Substitutions in a minibinder against a Mycobacteriaceae phosphohydrolase

The target was a phosphohydrolase from Mycobacteriaceae.

Target sequence: MTQLIDAHAVTDDVLARFHEFLGPDAQRYRNHVYRCLNYQRILLQLNVIPDDVALAWALHDIGVWTTGWDYIEPSLQYVDELASAYGVDNVERARQMVEWHHKLRPCEDRWTETFRVADRIDVSRGLIRSGVPRTDITQVVQAFPYLGFQALLVRTAASWTLKHPLHPMPMLRW

Starting binder sequence: SRAREILKLQVAVGVLALPDEERRAVEDLNLDEDDGLWRAFKAWPRNLGVTDEAEIRRDYEEALR

The predicted pose of the binder on its target:
């Protein structure tokens, strides 16, 4: 598919709410969100993204900036708090996508699984492709450049490990 | 397999941590493919300067068990 989703009202409004927390990282996080959003819609063969999915993408890593590297629970709390503000009926699906996105085990739910896979494509900088054609990944990255996002993740993981040597990757679960 | 999924993530992180020149040499590999994963594993920082490919291959095969 050559049509990219480059804006979503729910996603962008949520990102604006967290602008002060994101600070200098606001554009690089937005680009990560929109790359993932497009990978997921390509895997699902969709041209639009439901509001619950858009909410989940905007919030999935937000806890990194509000709280720290152990960010899944804070991110889930924001899903619960903001779902009604955006008229999101399927809060459970949004929560499941955020909760599962770092799990190593595949999920049988198609929305949750494509969400998980989309994040892995992006975190791996396209080394793991999971069935998304390389040409589509190239197009998505041209529209939404990495802006050092993966380098930030590596530096953040290193900093966390120095402070919490027994729990270096708290988000990776089976 | 679980071991393969773990190795793919470990290798991806290792490649992303490489200096720019070395990373660019391998950043186009596809870790979903057996050959791509193997070639990326060989580029992993702990294998830099290692001349005994048979030893690297044994480590790779053990990681996949």
């Amino acid at each position: 598919m050559t049509q990219l989703i480059d804006a979503h009202a729910v996603t962008d409004d949520v990102l604006a709410r967290f602008h002060e927390f994101l600070g200098p990282d606001a554009q690089r996080y937005r680009n990560h969100v929109y790359r993932c959003l497009n990978y997921q819609r390509i895997l699902l063969q969709l041209n639009v993204i439901p509001d619950d999915v858009a909410l989940a993408w905007a919030l999935h890593d937000i806890g990194v900036w509000t709280t720290g590297w152990d960010y899944i629970e804070p991110s889930l709390q924001y899903v619960d708090e903001l779902a009604s503000a955006y008229g999101v009926d399927n809060v459970e699906r949004a929560r499941q996508m955020v909760e599962w996105h770092h799990k190593l085990r595949p999920c049988e739910d198609r929305w949750t699984e494509t969400f998980r896979v989309a994040d892995r494509i992006d975190v791996s900088r396209g080394l793991i492709r999971s069935g998304v054609p390389r040409t589509d990944i190239t197009q998505v990255v041209q529209a939404f450049p990495y802006l050092g996002f993966q380098a930030l993740l590596v530096r953040t993981a290193a900093s966390w490990t120095l402070k919490h040597p027994l729990h270096p990757m708290p988000m990776l679960r089976w | 397999s679980r071991a393969r999924e773990i190795l793919k993530l470990q290798v991806a992180v290792g490649v992303l941590a490489l200096p720019d020149e070395e990373r660019r040499a391998v950043e186009d590999l596809n870790l979903d493919e057996d050959d791509g994963l193997w070639r990326a594993f060989k580029a992993w920082p702990r294998n830099l300067g290692v001349t005994d490919e048979a030893e690297i291959r044994r480590d790779y095969e053990e990681a996949l068990r």

All structures and outcomes described here are computational predictions, and none has been checked by experiment.

1. A17S, in the binder's first helix, was neither favored nor disfavored by the calculation. A17 had made no consistent contact with the target, and the serine only grazed target V154. Elsewhere, the salt bridge between binder E27 and target R125 was lost without an evident net cost. One small side chain apparently served as well as another at this edge of the interface, and the starting design remained the reference.

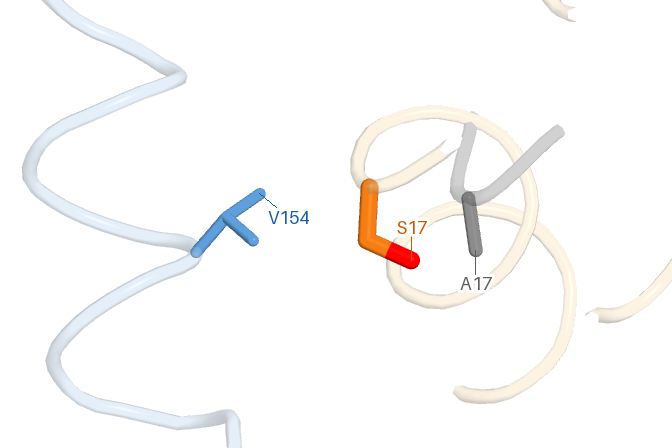
Close-up of A17S and target V154, with the old side chain in gray, the new one in orange and target residues in blue. Dashes in these pictures mark polar contacts in a single prediction; some don't hold up in repeat predictions, and the text doesn't count them.

2. V15T, in the same helix, left the calculated outcome essentially unchanged. V15 had packed against L127, in a loop of the target, whereas threonine, which is similar in shape but has a hydroxyl in place of a methyl, made only glancing contact. Binder L16 also stopped packing on target S124, and the E27 salt bridge to target R125 again disappeared. The design seemed able to absorb some loosening here, but the substitution was not kept.

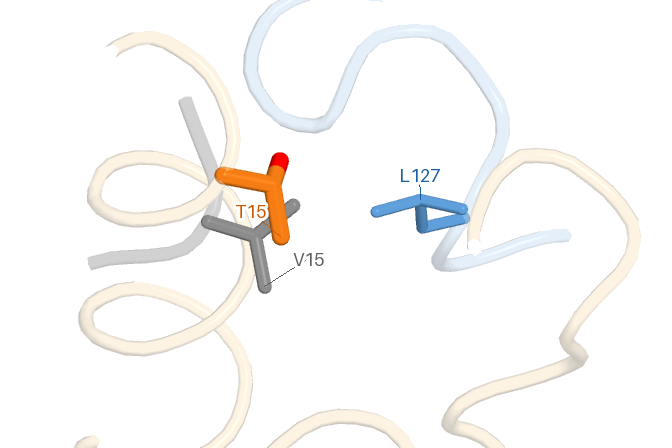
Close-up of V15T with target L127.

3. V15P was disfavored by the calculation. Unlike valine or threonine, proline had no steady contact with target L127, and binder L16 again came away from target S124. That second loss had been tolerated with threonine, so it was unlikely to be the whole explanation. Proline lacks the amide hydrogen needed for helical hydrogen bonding, and it probably disturbed the helix as well as giving up the L127 contact. The reference kept its valine.

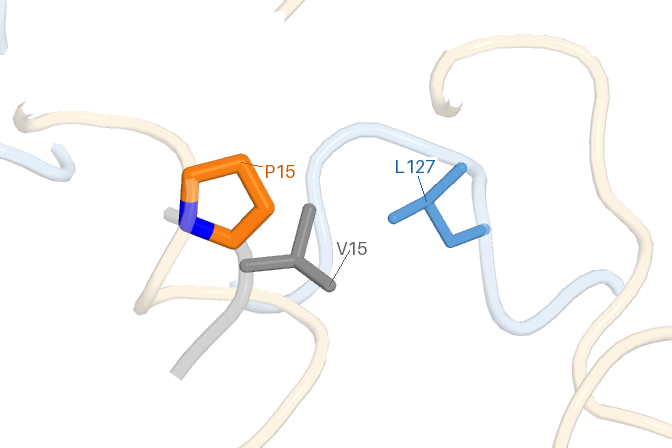
Close-up of V15P with target L127.

4. With V50R, the calculation favored the variant over the reference. Position 50 lay in a binder loop away from the target, and neither valine nor arginine made a lasting contact across the interface. The contacts therefore did not explain the gain. A charged side chain may have suited that loop or the binder's own fold better, although this was conjecture. V50R was carried forward, and this variant became the reference.

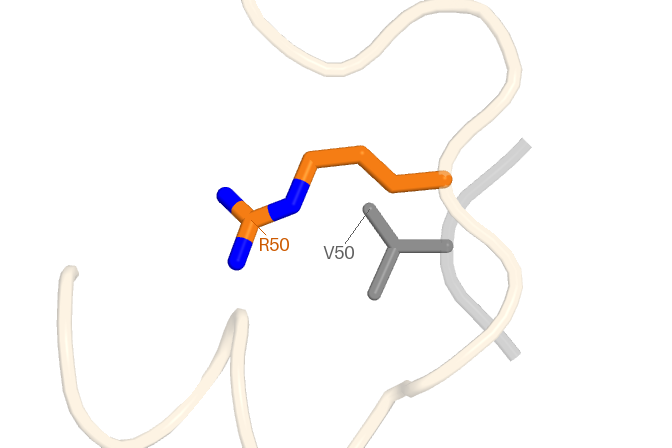
Close-up of V50R, with no target residue near enough to be drawn.

5. E5W, back in the first helix, was strongly disfavored. E5 had formed a salt bridge with R120, on a helix of the target. Tryptophan could not replace that charge pairing and merely brushed target L104, R116 and R120. Farther along the binder helix, K8 lost its packing on target I128 and A12 its packing on target S124. The likely reading was that a bulky neutral ring both removed a useful electrostatic anchor and kept the helix from seating closely. E5 was retained.

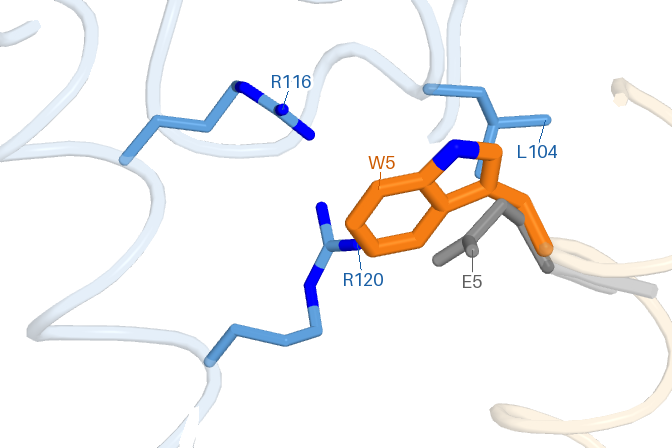
Close-up of E5W with target L104, R116 and R120.

6. L31W, in the binder loop following the second helix, was also heavily disfavored by the calculation. L31 had done two jobs: its backbone hydrogen-bonded to the backbone of target L127, and its side chain packed against target L127 and I128. With tryptophan there was no reliable predicted pose, so no new contacts could be described. Backbone pairing demands a close approach, and the much larger indole may not have fitted where leucine had. The variant was set aside.

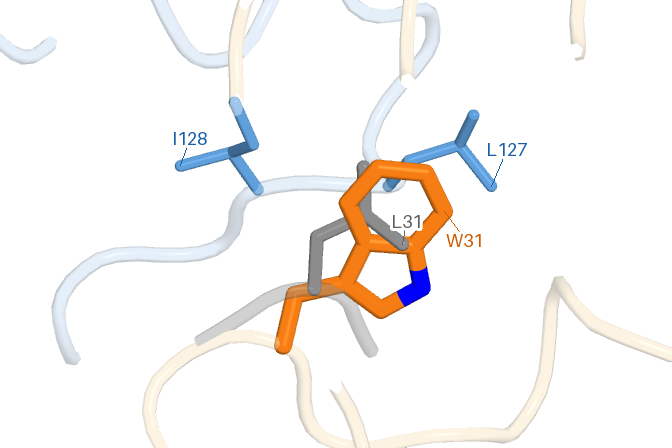
Close-up of L31W with target L127 and I128.

7. For D32S, the next position in that loop, the calculation came out strongly against the variant. D32 had hydrogen-bonded to the backbone of target R129 and S130, and serine did so too, which left the size of the penalty unexplained by the contacts. A carboxylate is generally a stronger hydrogen-bond acceptor than a hydroxyl, and its negative charge may also have suited this arginine-rich part of the target. The same bonding partners were evidently not enough, and aspartate stayed.

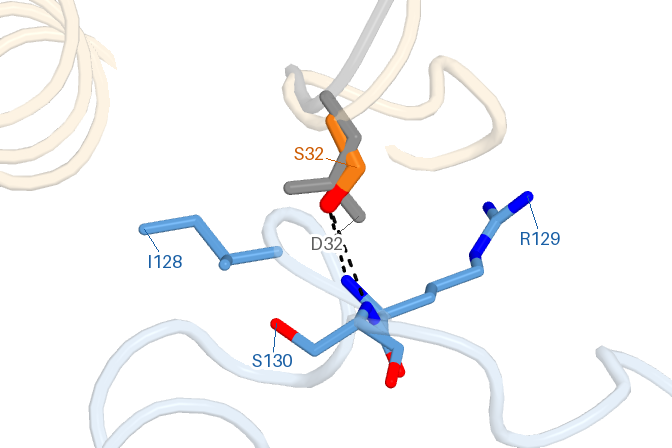
Close-up of D32S with target I128, R129 and S130.

8. N30G, in the same binder loop, was disfavored by a wide margin. N30 had packed against target R129, while glycine only skimmed L127 and R129. The surrounding contacts rearranged: binder E27 gained packing on target L127 and a backbone hydrogen bond to R129, and binder D32 began to pack on R129. At the same time, binder L29 lost its backbone hydrogen bond to R129, D28 its packing on target R134, and A12 its packing on target S124. The new contacts did not compensate, suggesting that asparagine had helped hold the loop in a shape suited to the target. The reference was unchanged.

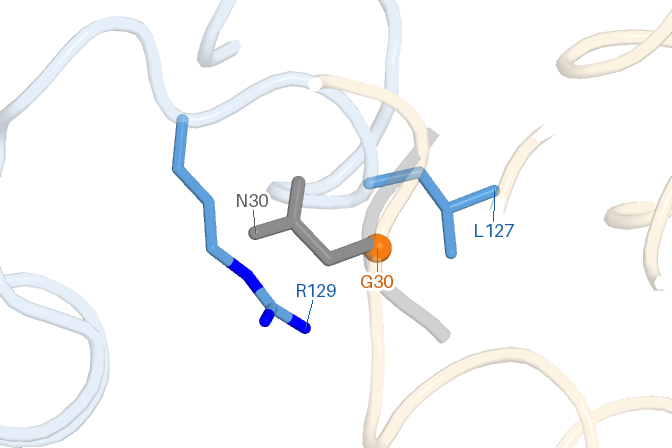
Close-up of N30G with target L127 and R129.

9. L16W, in the first helix, was sharply disfavored. In the reference, L16 nestled against target S124, R125 and L127, where a target helix gave way to a loop. The tryptophan variant could not be placed on the target with confidence, so its contacts were uncertain. As at position 31, the simplest inference was that a site well filled by leucine had too little room for a large, rigid ring. Leucine was kept.

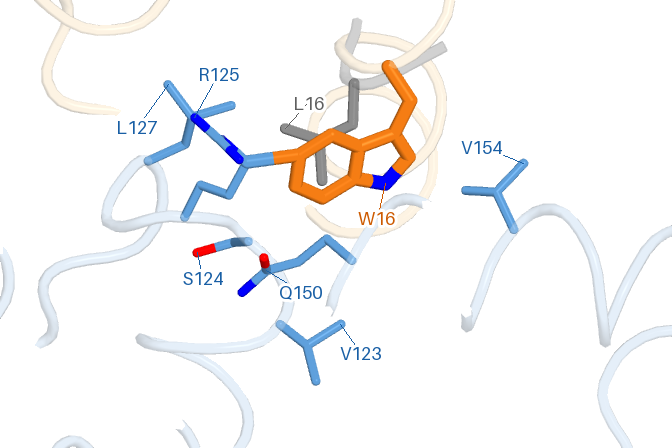
Close-up of L16W with target V123, S124, R125, L127, Q150 and V154.

10. L29M, in the loop carrying N30 and L31, was disfavored by the calculation. L29 had engaged target R129 through a backbone hydrogen bond, and methionine preserved it. The loss appeared elsewhere, as binder L16 no longer packed against target L127. Because the bond did not directly involve the side chain, the effect was probably indirect, with branched leucine supporting the local binder structure better than flexible methionine. The substitution was not adopted.

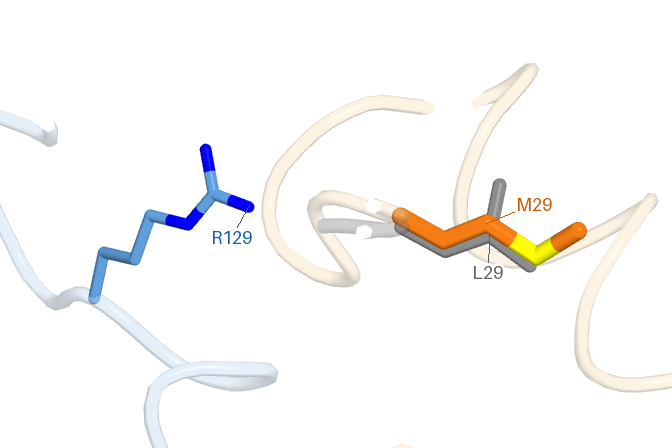
Close-up of L29M with target R129.

11. N30P proved strongly disfavored. Proline exchanged the packing of asparagine on target R129 for marginal contact with L127 and R129. Binder D32 picked up packing on target I128 and R129, but the backbone hydrogen bond from binder L29 to R129 was lost, just as it had been with glycine. The most flexible residue and the most constrained one thus carried the same kind of penalty. This suggested that the loop needed the asparagine side chain, or the backbone geometry it allowed, and N30 remained in place.

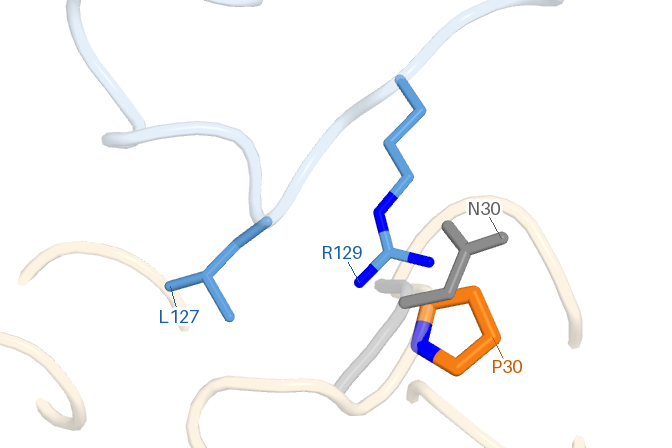
Close-up of N30P with target L127 and R129.

12. The calculation disfavored L29Y as well. Tyrosine, like leucine and methionine, kept the backbone hydrogen bond to target R129. The differences again lay in the binder's first helix, where L9 gained packing on target L104 and A12 lost it on target S124. Both replacements at position 29 had therefore altered contacts some distance away, consistent with leucine helping to set the loop against the helix, though the contacts gave no firm explanation. The reference stood.

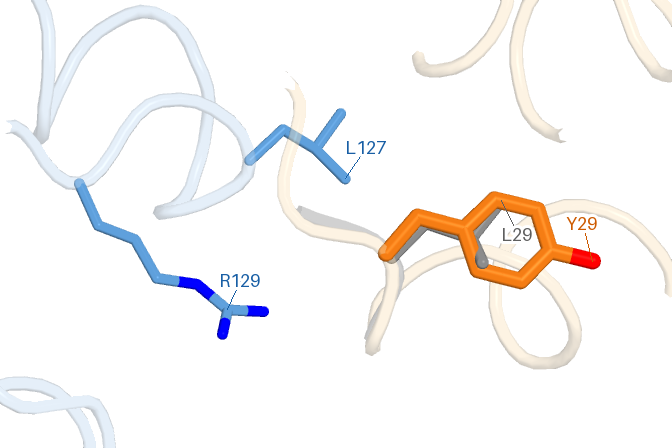
Close-up of L29Y with target L127 and R129.

13. L9D, in the first helix, was favored by the calculation. L9 had packed against target R120 and L172, offering a nonpolar surface to the arginine without answering its charge. Aspartate gave up that packing and formed a salt bridge with R120, while binder E5 gained a backbone hydrogen bond with the same residue. One helical turn apart, E5 and D9 now presented their carboxylates to the same arginine. Charge complementarity was apparently worth more here than hydrophobic contact, and this variant, carrying both V50R and L9D, became the reference.

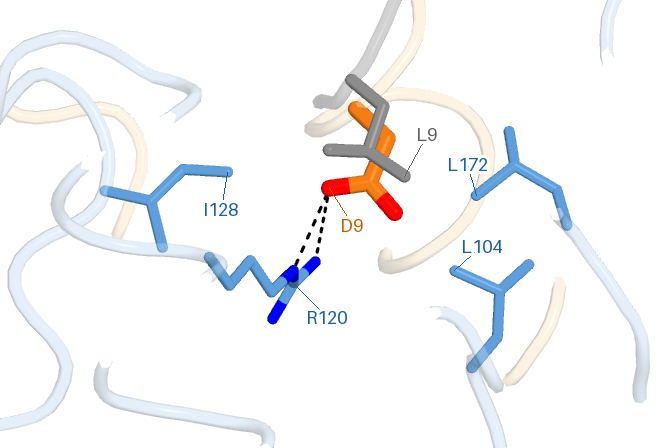
Close-up of L9D with target L104, R120, I128 and L172.

14. R2E, near the start of the first helix, made no appreciable difference to the calculation. R2 had rested against W174, the last residue of the target sequence, while glutamate found no stable partner. Binder A12 also lost its packing on target S124. The W174 contact thus appeared dispensable, and added negative charge brought no benefit at a position where it formed no salt bridge. R2 stayed in the reference.

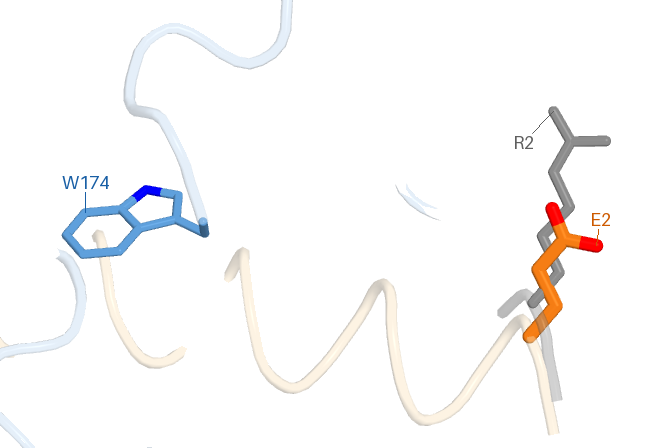
Close-up of R2E with target W174.

15. Q10S, also in the first helix, was strongly disfavored. Neither glutamine nor serine made a persistent contact with the target, yet the binder shifted its pose and the salt bridge from binder E27 to target R125 was lost. That bridge had disappeared harmlessly in earlier variants, so its loss alone was a poor explanation. Glutamine favors helices more than serine does and may have supported the binder's own structure, indirectly positioning the residues that met the target. Q10 was retained.

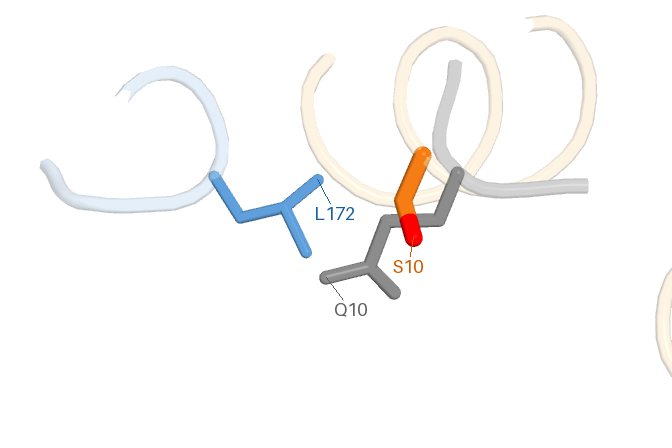
Close-up of Q10S with target L172.

16. A12V, in the first helix, came out about level with the reference in the calculation. A12 had packed against target S124, and the larger valine kept that contact while also reaching target I128. Binder K8 moved away from the like charge of target R120. Against this, binder L16 lost its packing on S124, and binder R2 left target W174 and came near the positively charged target R105. The gains and losses seemed to cancel, and the substitution was not carried forward.

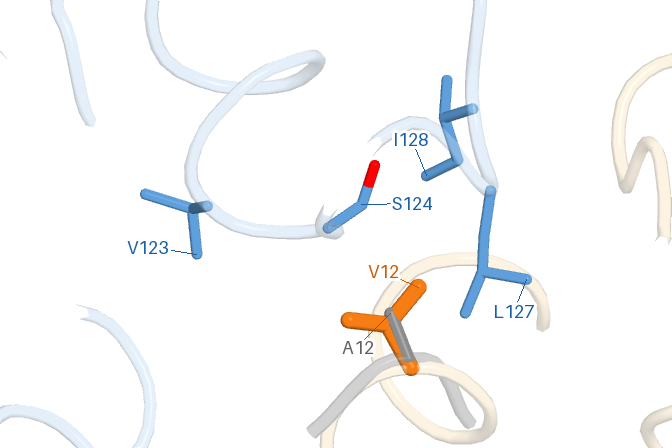
Close-up of A12V with target V123, S124, L127 and I128.

The best design overall was the variant from trial 13, which differed from the start by V50R and L9D. The calculation strongly favored it over the starting design, and its interface was predicted with confidence.

Final binder sequence: SRAREILKDQVAVGVLALPDEERRAVEDLNLDEDDGLWRAFKAWPRNLGRTDEAEIRRDYEEALR

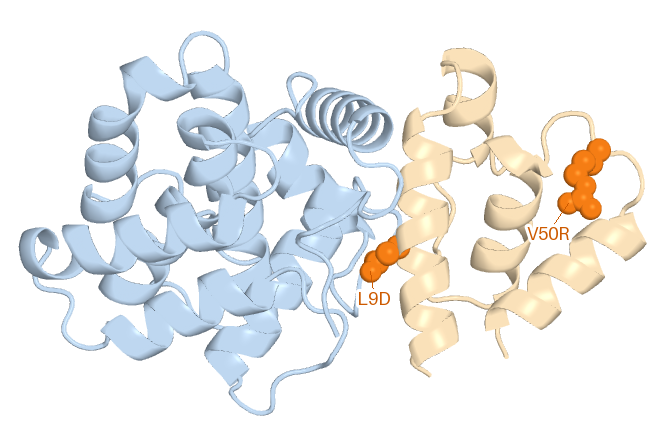
The whole final complex, with the target in pale blue, the binder in pale orange and the side chains that differ from the start as orange spheres.

Taken together, the predictions favored a binder that met this target's arginines with acidic side chains and fitted closely around target L127 and I128. On the first helix, that meant E5 and D9 facing target R120, and leucine at position 16 against target S124 and R125. There was some latitude at the neighboring positions, with alanine or valine accepted at 12, valine or threonine at 15, and alanine or serine at 17. The contact between binder R2 and target W174 mattered little.

The binder loop from D28 to D32 was less forgiving. The predictions favored leucine at 29 and asparagine at 30 beside target R129, leucine at 31 against target L127 and I128, and aspartate at 32 for the backbone of target R129 and S130. Binder D28 paired with target R134, although its contribution was never tested. The substitutions to avoid were tryptophan at 5, 16 or 31, proline at 15 or 30, glycine at 30, methionine or tyrosine at 29, and serine at 10 or 32. Residues without steady target contacts also counted, with the predictions favoring glutamine at 10 and arginine at 50.